Editing a nanobody against a DNA sliding clamp domain

The target was a protein containing a DNA polymerase III beta sliding clamp C-terminal domain, from Parcubacteria bacterium DG_74_2. Its site was a largely hydrophobic stretch of strand flanked by loops and helices.

Target sequence: MKENTRIIPKKYETQLILNRNEFLNKIKTASLFSGKTNEIKLKAVPSKKELEIFSQSPELGENKSSLPCKITGKEIKVSFNWKFLIEGLANIKSSEVNFEMNKEEGPSVLKPVGDATYLYVVMPIKAD

Starting nanobody: QVQLQESGGGLVQAGGSLRLSCAASGRNSGNLDFGWFRQAPGKEREFVAAVFLNINFSYYADSVKGRFTISRDNAKNTVFLQMNSLKPEDTAVYYCAGQPSSGNQLYIDEFDYWGKGTQVTVSS

Structure prediction before any mutation:
């Protein structure tokens, strides 16, 4: 981790603004390749202004895709259970979503853009 | 039947600290997500912080991040707000609030239970 000199007072690692329908559809597609673990890997890449989505299983192969997003913060890679991502996105009706991602220790948060009254907390999966 | 009672407010100089407490009691008071709100004279009530019952997660308004810490003691059914680096702009009546826990979700505008508030005054 190149975080020994990170900017200190902010409590979150990376914030994304994503098209809600595109994000939901790509997660649904990736979910077909996740097998028994329900794991998908999300990588926010600030230099490309993209979120990369990856899933794999020995019996089903792999799926890799990306979508454009506005990114504030550092490059981050976190695994999630796709069922919870789909649940949170289904409860969000705005055209864009705000996704606050935290590495290693903390939950991430999904929020509607333009609606400050709802939030959904998504727990990361430990990497295997 | 849920009753919320705040304590710990008072007068403090800018840069100082206060710790607010909120004791929850009554039927079903053990199944709540908690929040703190505040209202300054002539302004609308605003969200300050929330803490979940079943996940180790706290959420903060941008104006208080890094200065305030919300926490809970489930055995005592009590929620706290530690306020550091206080500014005159933090002067308000602070309200403890609760909503039935819904797992991973929080509706900031749907708190059902409210305390009577405790005054915090930050002098310059």
């Amino acid at each position: 981790m190149k975080e020994n000199t990170r900017i200190i007072p902010k409590k979150y690692e990376t914030q994304l603004i994503l098209n809600r329908n595109e994000f939901l559809n790509k997660i649904k597609t990736a979910s077909l390749f996740s097998g028994k673990t329900n794991e998908i890997k999300l990588k926010a890449v600030p230099s490309k202004k993209e979120l990369e989505i990856f899933s794999q299983s020995p019996e089903l192969g792999e799926n890799k895709s990306s979508l454009p997003c506005k990114i504030t913060g550092k490059e981050i890679k976190v695994s999630f259970n796709w069922k919870f991502l789909i649940e949170g996105l289904a409860n969000i009706k705005s055209s864009e979503v705000n996704f606050e991602m935290n590495k290693e220790e903390g939950p991430s948060v999904l929020k509607p853009v333009g609606d400050a009254t709802y939030l959904y907390v998504v727990m990361p999966i430990k990497a295997d | 039947q849920v009753q919320l009672q705040e304590s710990g407010g008072g007068l403090v100089q800018a840069g100082g600290s206060l710790r607010l407490s909120c004791a929850a009691s009554g039927r079903n008071s053990g199944n709540l997500d908690f929040g703190w709100f505040r209202q300054a004279p002539g302004k609308e009530r605003e969200f300050v912080a929330a803490v979940f019952l079943n996940i180790n997660f706290s959420y903060y308004a941008d104006s208080v991040k890094g200065r305030f810490t919300i926490s809970r003691d489930n055995a005592k059914n009590t929620v706290f707000l530690q306020m550091n680096s206080l500014k005159p702009e933090d002067t308000a009546v602070y309200y403890c609030a609760g909503q039935p826990s819904s797992g991973n979700q929080l509706y900031i505008d749907e708190f059902d239970y409210w305390g009577k508030g405790t005054q915090v005054t930050v002098s310059s």

Numbering is sequential along each chain, without an antibody scheme. No binder here was made or assayed; all structures and binding effects are predictions.

In the starting model, the nanobody's CDR3 ran alongside target residues 117 to 121, with binder Asn104, Leu106 and Ile108 making backbone hydrogen bonds to target Val121, Leu119 and Thr117, respectively. CDR2 covered target Leu119, Val121, Pro107 and Val109. Each design added binder edits to the running best and was compared with it.

The first design, I55V/Y107R, was predicted to bind more tightly. In CDR2, Val55 touched target Val121 as isoleucine had, and in CDR3, Arg107 replaced tyrosine against target Tyr118. Arginine's long chain can lie along an aromatic ring, but the pose also shifted, and neither edit could be credited alone. This became the running best.

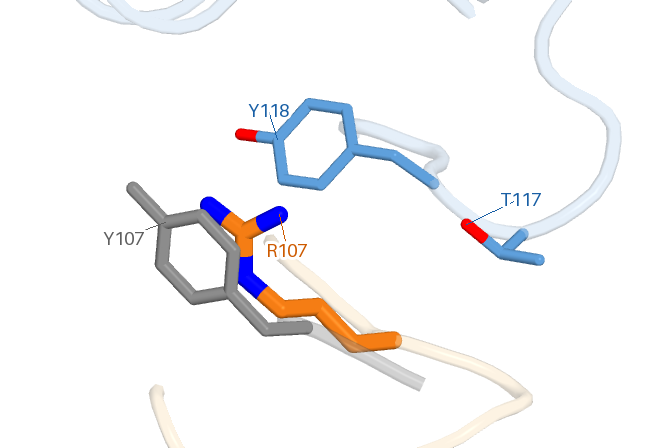
Y107R beside target Thr117 and Tyr118, with the old side chain gray, the new one orange and target residues blue. The close-ups each come from a single predicted structure, whose polar contacts are dashed; the text follows the consensus of the predictions, so the two can differ.

F57L/N104D was expected to hurt greatly, and its placement on the target was uncertain. Binder Phe57 had covered target Tyr12, Pro107, Val109 and Val121, a patch leucine may be too small to span. Aspartate added a charge where binder Asn104 had rested against target Tyr120.

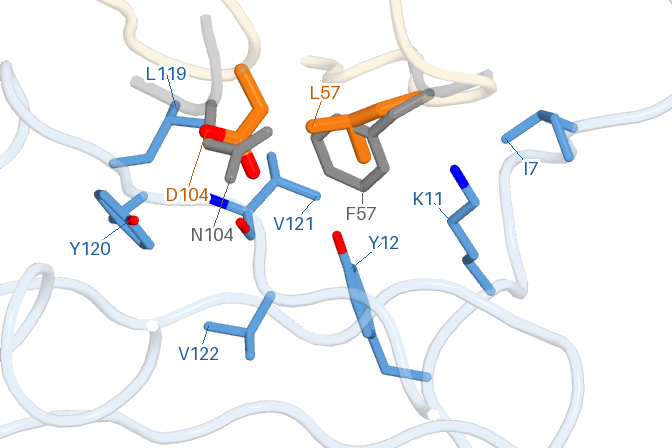
F57L/N104D, overlaid on the earlier pose, near target Tyr12, Tyr120 and Val121.

V55Q/I108N was strongly disfavored by the calculation, with no reliable binding arrangement. Binder Val55 had met target Val121, and binder Ile108 had lain against target Thr117. Polar amides may suit these contacts poorly, and asparagine also favors strand geometry less than isoleucine does.

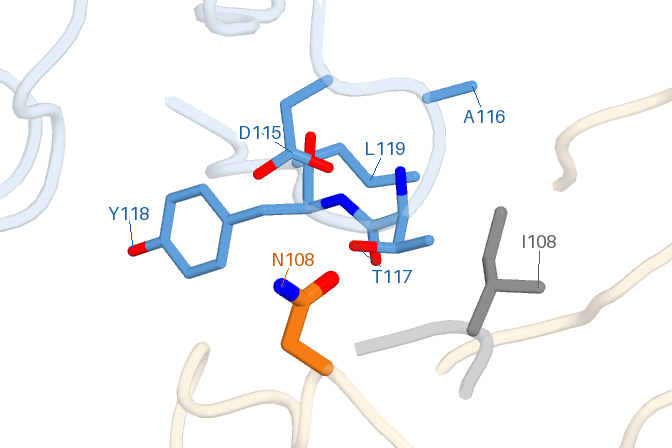
I108N, overlaid on the earlier pose, near target Ala116 and Thr117.

With F57Y/Y59T, the modelled interface improved. Binder Tyr57 kept a ring against target Pro107, Val109 and Val121, though the Tyr12 contact disappeared. Binder Thr59 still touched target Leu119 but gave up tyrosine's hydrogen bond and packing with target Lys111. Those losses were evidently affordable, although the contacts did not explain the gain. Both edits joined the running best.

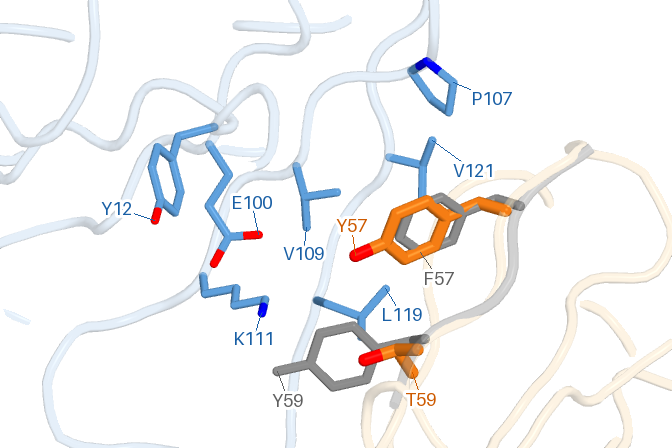
F57Y/Y59T among target Pro107, Val109, Lys111, Leu119 and Val121.

N104S/D109M was expected to reduce affinity sharply. Binder Ser104 kept asparagine's contacts and added packing and a hydrogen bond with target Val121, while Met109 touched target Thr117 as aspartate had. The pose shifted, and binder Arg107 gained a hydrogen bond to target Asn91. These added contacts left the decline unexplained.

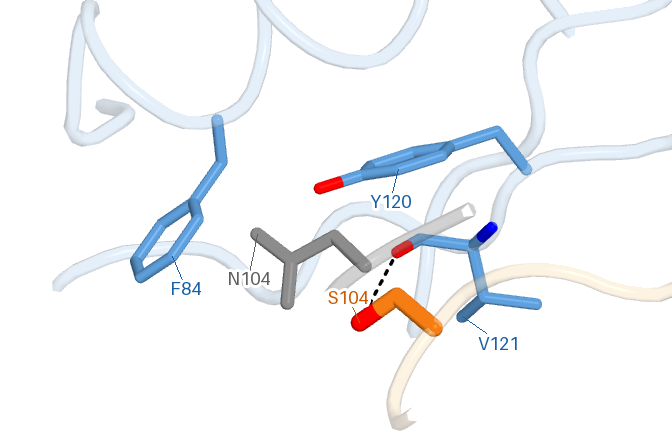
N104S beside target Phe84, Tyr120 and Val121.

F52Y/N104V was predicted to bind far more weakly, and could not be positioned with confidence. Binder Phe52 had sat on target Leu119 and Val121, where a hydroxyl might lack a polar partner. Valine at binder 104 put a branched side chain close to the backbone pairing with target Val121, possibly crowding it.

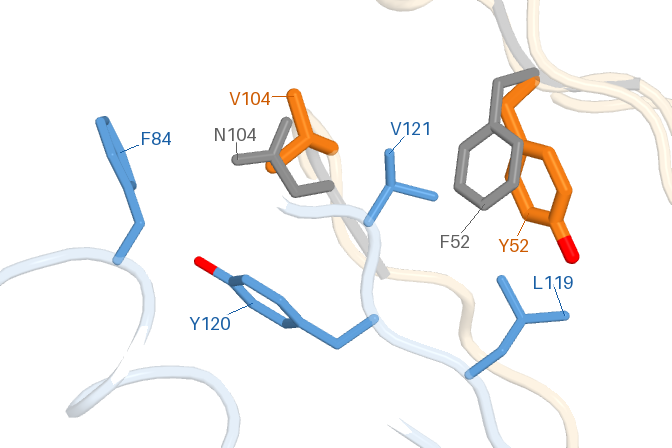
F52Y/N104V, overlaid on the earlier pose, near target Leu119, Tyr120 and Val121.

The calculation heavily disfavored N104W/Q105V, leaving its binding mode unresolved. Binder Gln105 had hydrogen-bonded to target Asn91 and Tyr118 while resting against Tyr118 and Tyr120. Valine's side chain cannot make such bonds, and tryptophan may have been too bulky in place of binder Asn104.

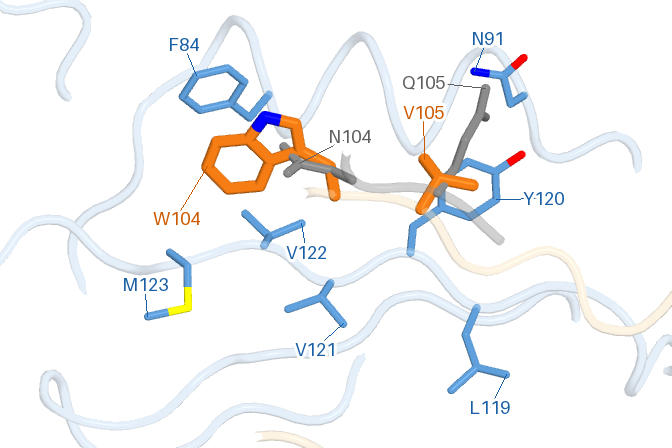
N104W/Q105V near target Phe84, Asn91, Tyr120 and Val121.

N104F/Q105I was likewise expected to hurt badly, with no dependable pose. It again put a ring at binder 104, beside target Tyr120, and removed the amide that linked binder 105 to target Asn91 and Tyr118. Extra hydrophobic surface apparently could not substitute for this polar pair.

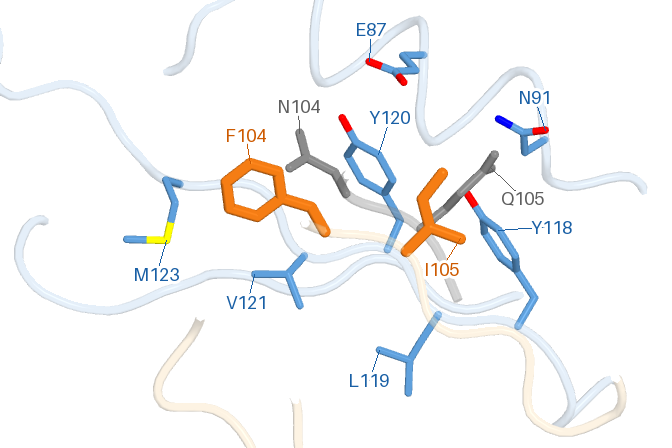
N104F/Q105I near target Asn91, Tyr118 and Tyr120.

For Y57Q/R107M, predicted binding was much weaker and the placement doubtful. Glutamine removed the binder's ring from target Pro107, Val109 and Val121, plausibly leaving that nonpolar patch poorly covered. Methionine offered target Tyr118 a long chain, but without arginine's charge.

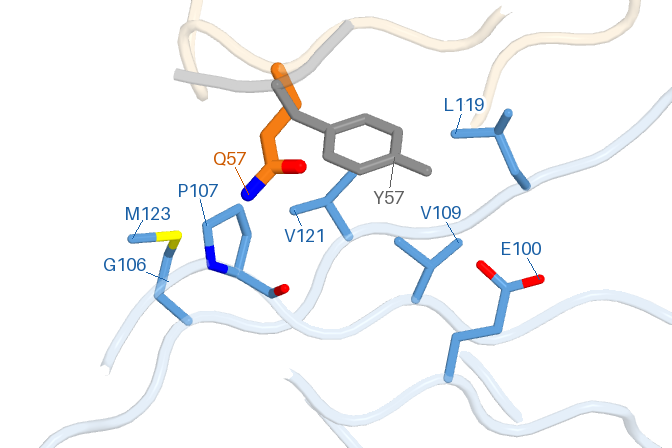
Y57Q, overlaid on the earlier pose, near target Pro107, Val109 and Val121.

Y57G/D109Y was expected to weaken binding severely, and yielded no trustworthy complex. Glycine left binder 57 with no side chain for the same patch and probably loosened CDR2. Tyrosine brought a large ring to where binder Asp109 had touched target Thr117.

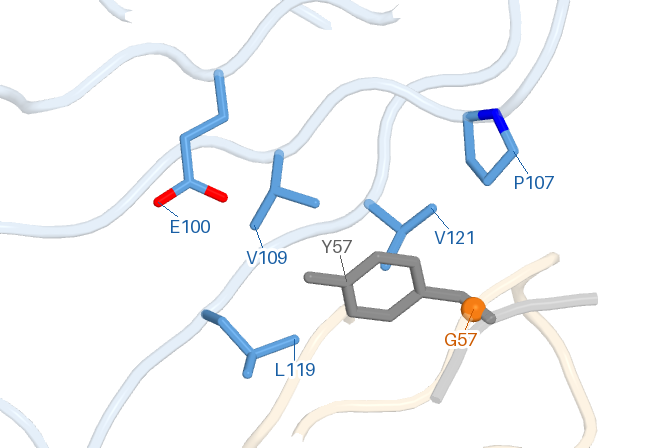
Y57G, overlaid on the earlier pose, near target Pro107, Val109 and Val121.

With V55W/R107V, the modelled interface deteriorated markedly. Binder Trp55 reached target Met123 as well as Val121, Val107 retained the contact with target Tyr118, and binder Asn104 gained a hydrogen bond to target Tyr120. The pose shifted, perhaps to accommodate tryptophan, but the contacts showed no clear cause for the loss.

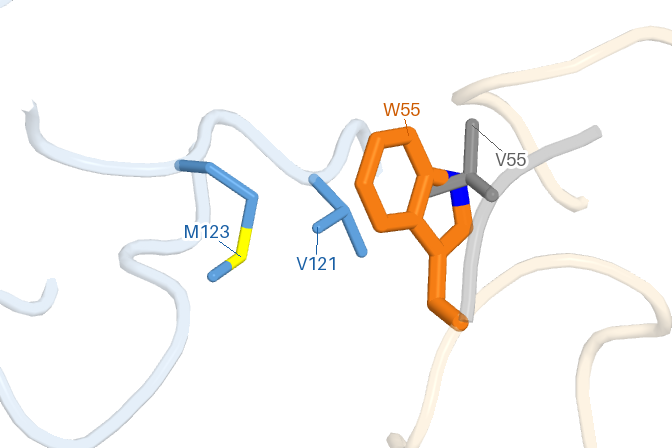
V55W beside target Val121 and Met123.

V55A/L106V was strongly disfavored by the calculation, and its position on the target was uncertain. Binder Val55 had touched target Val121, while binder Leu106 had both packed against target Leu119 and paired with its backbone. Shortening both side chains may have left gaps over the strand.

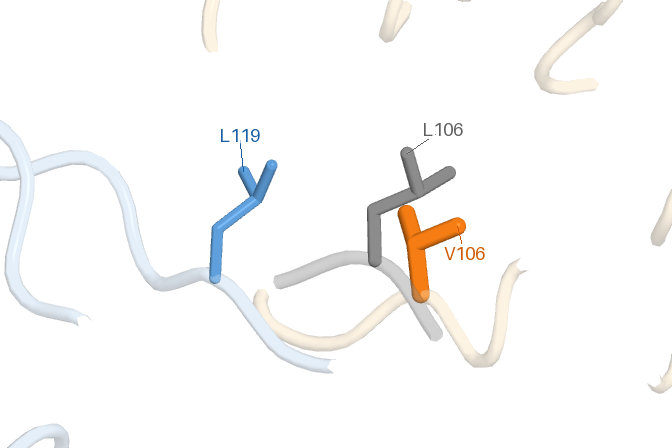
L106V, overlaid on the earlier pose, beside target Leu119.

F52K/D109L was predicted to bind much more weakly. Binder Lys52 kept phenylalanine's contact with target Val121 but lost Leu119, while Leu109 stayed against target Thr117. Binder Tyr57 now reached target Leu119 and binder Asn104 hydrogen-bonded to target Tyr120, but binder Gln105 lost its bond to target Asn91. A charge on this hydrophobic surface was a plausible liability.

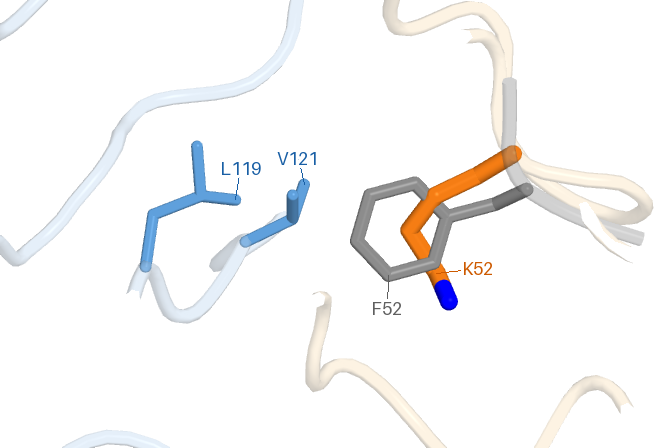
F52K beside target Leu119 and Val121.

T59N/N104D was expected to reduce affinity greatly, with no convincing pose. Asparagine lacks the methyl group that binder Thr59 could offer target Leu119. Aspartate at binder 104, previously a neutral contact with target Tyr120, may have been repelled by nearby target Glu87.

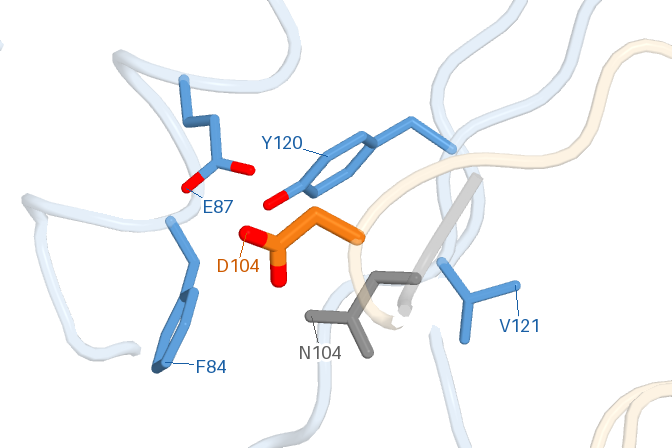
N104D, overlaid on the earlier pose, near target Phe84, Glu87, Tyr120 and Val121.

Under N56R/T59I, the modelled interface deteriorated substantially. In CDR2, Arg56 only grazed target Pro107, as asparagine had. Binder Ile59 kept threonine's contact with target Leu119, but binder Leu106 lost its packing there, suggesting that the two side chains competed for space.

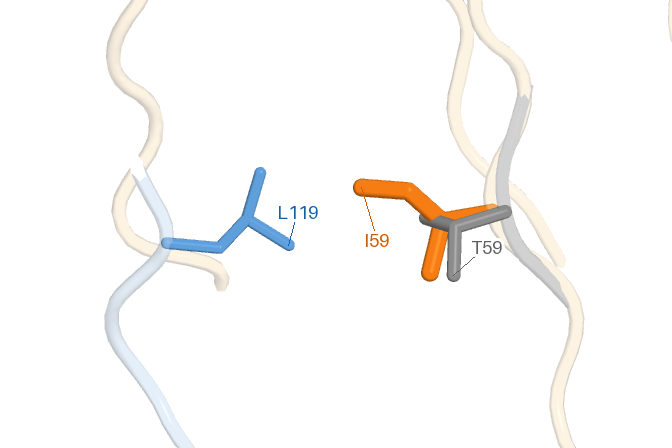
T59I beside target Leu119, with the old binder overlaid on the new pose.

The best design overall was the fourth, carrying I55V/F57Y/Y59T/Y107R. It was predicted to bind far more tightly than the starting nanobody, with moderate confidence in its modelled interface.

Final nanobody: QVQLQESGGGLVQAGGSLRLSCAASGRNSGNLDFGWFRQAPGKEREFVAAVFLNVNYSTYADSVKGRFTISRDNAKNTVFLQMNSLKPEDTAVYYCAGQPSSGNQLRIDEFDYWGKGTQVTVSS

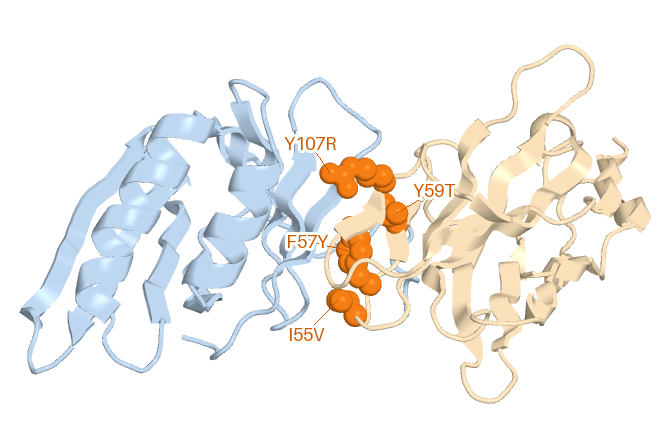
The final complex, with the target pale blue, the binder pale orange and side chains that differ from the start as orange spheres.

Because edits came in pairs, preferences at single positions remain inferences. The predictions favored a CDR3 paired with the backbone of target Thr117, Leu119 and Val121 through binder Ile108, Leu106 and Asn104. Binder Gln105 supplied an amide for target Asn91 and Tyr118, with Arg107 against target Tyr118 and Asp109 beside target Thr117. In CDR2, they favored Phe52 over target Leu119 and Val121, an aromatic ring at binder 57 over target Pro107, Val109 and Val121, and the modest side chains Val55 and Thr59.

The calculation disfavored every design that replaced binder Asn104, Gln105 or Asp109, removed the ring at 57, put a hydroxyl or charge at 52, moved 55 away from a medium-sized aliphatic residue, or shortened Leu106. Overall, it favored preserving the strand pairing and a snug hydrophobic cover, and added contacts alone did not signal tighter predicted binding.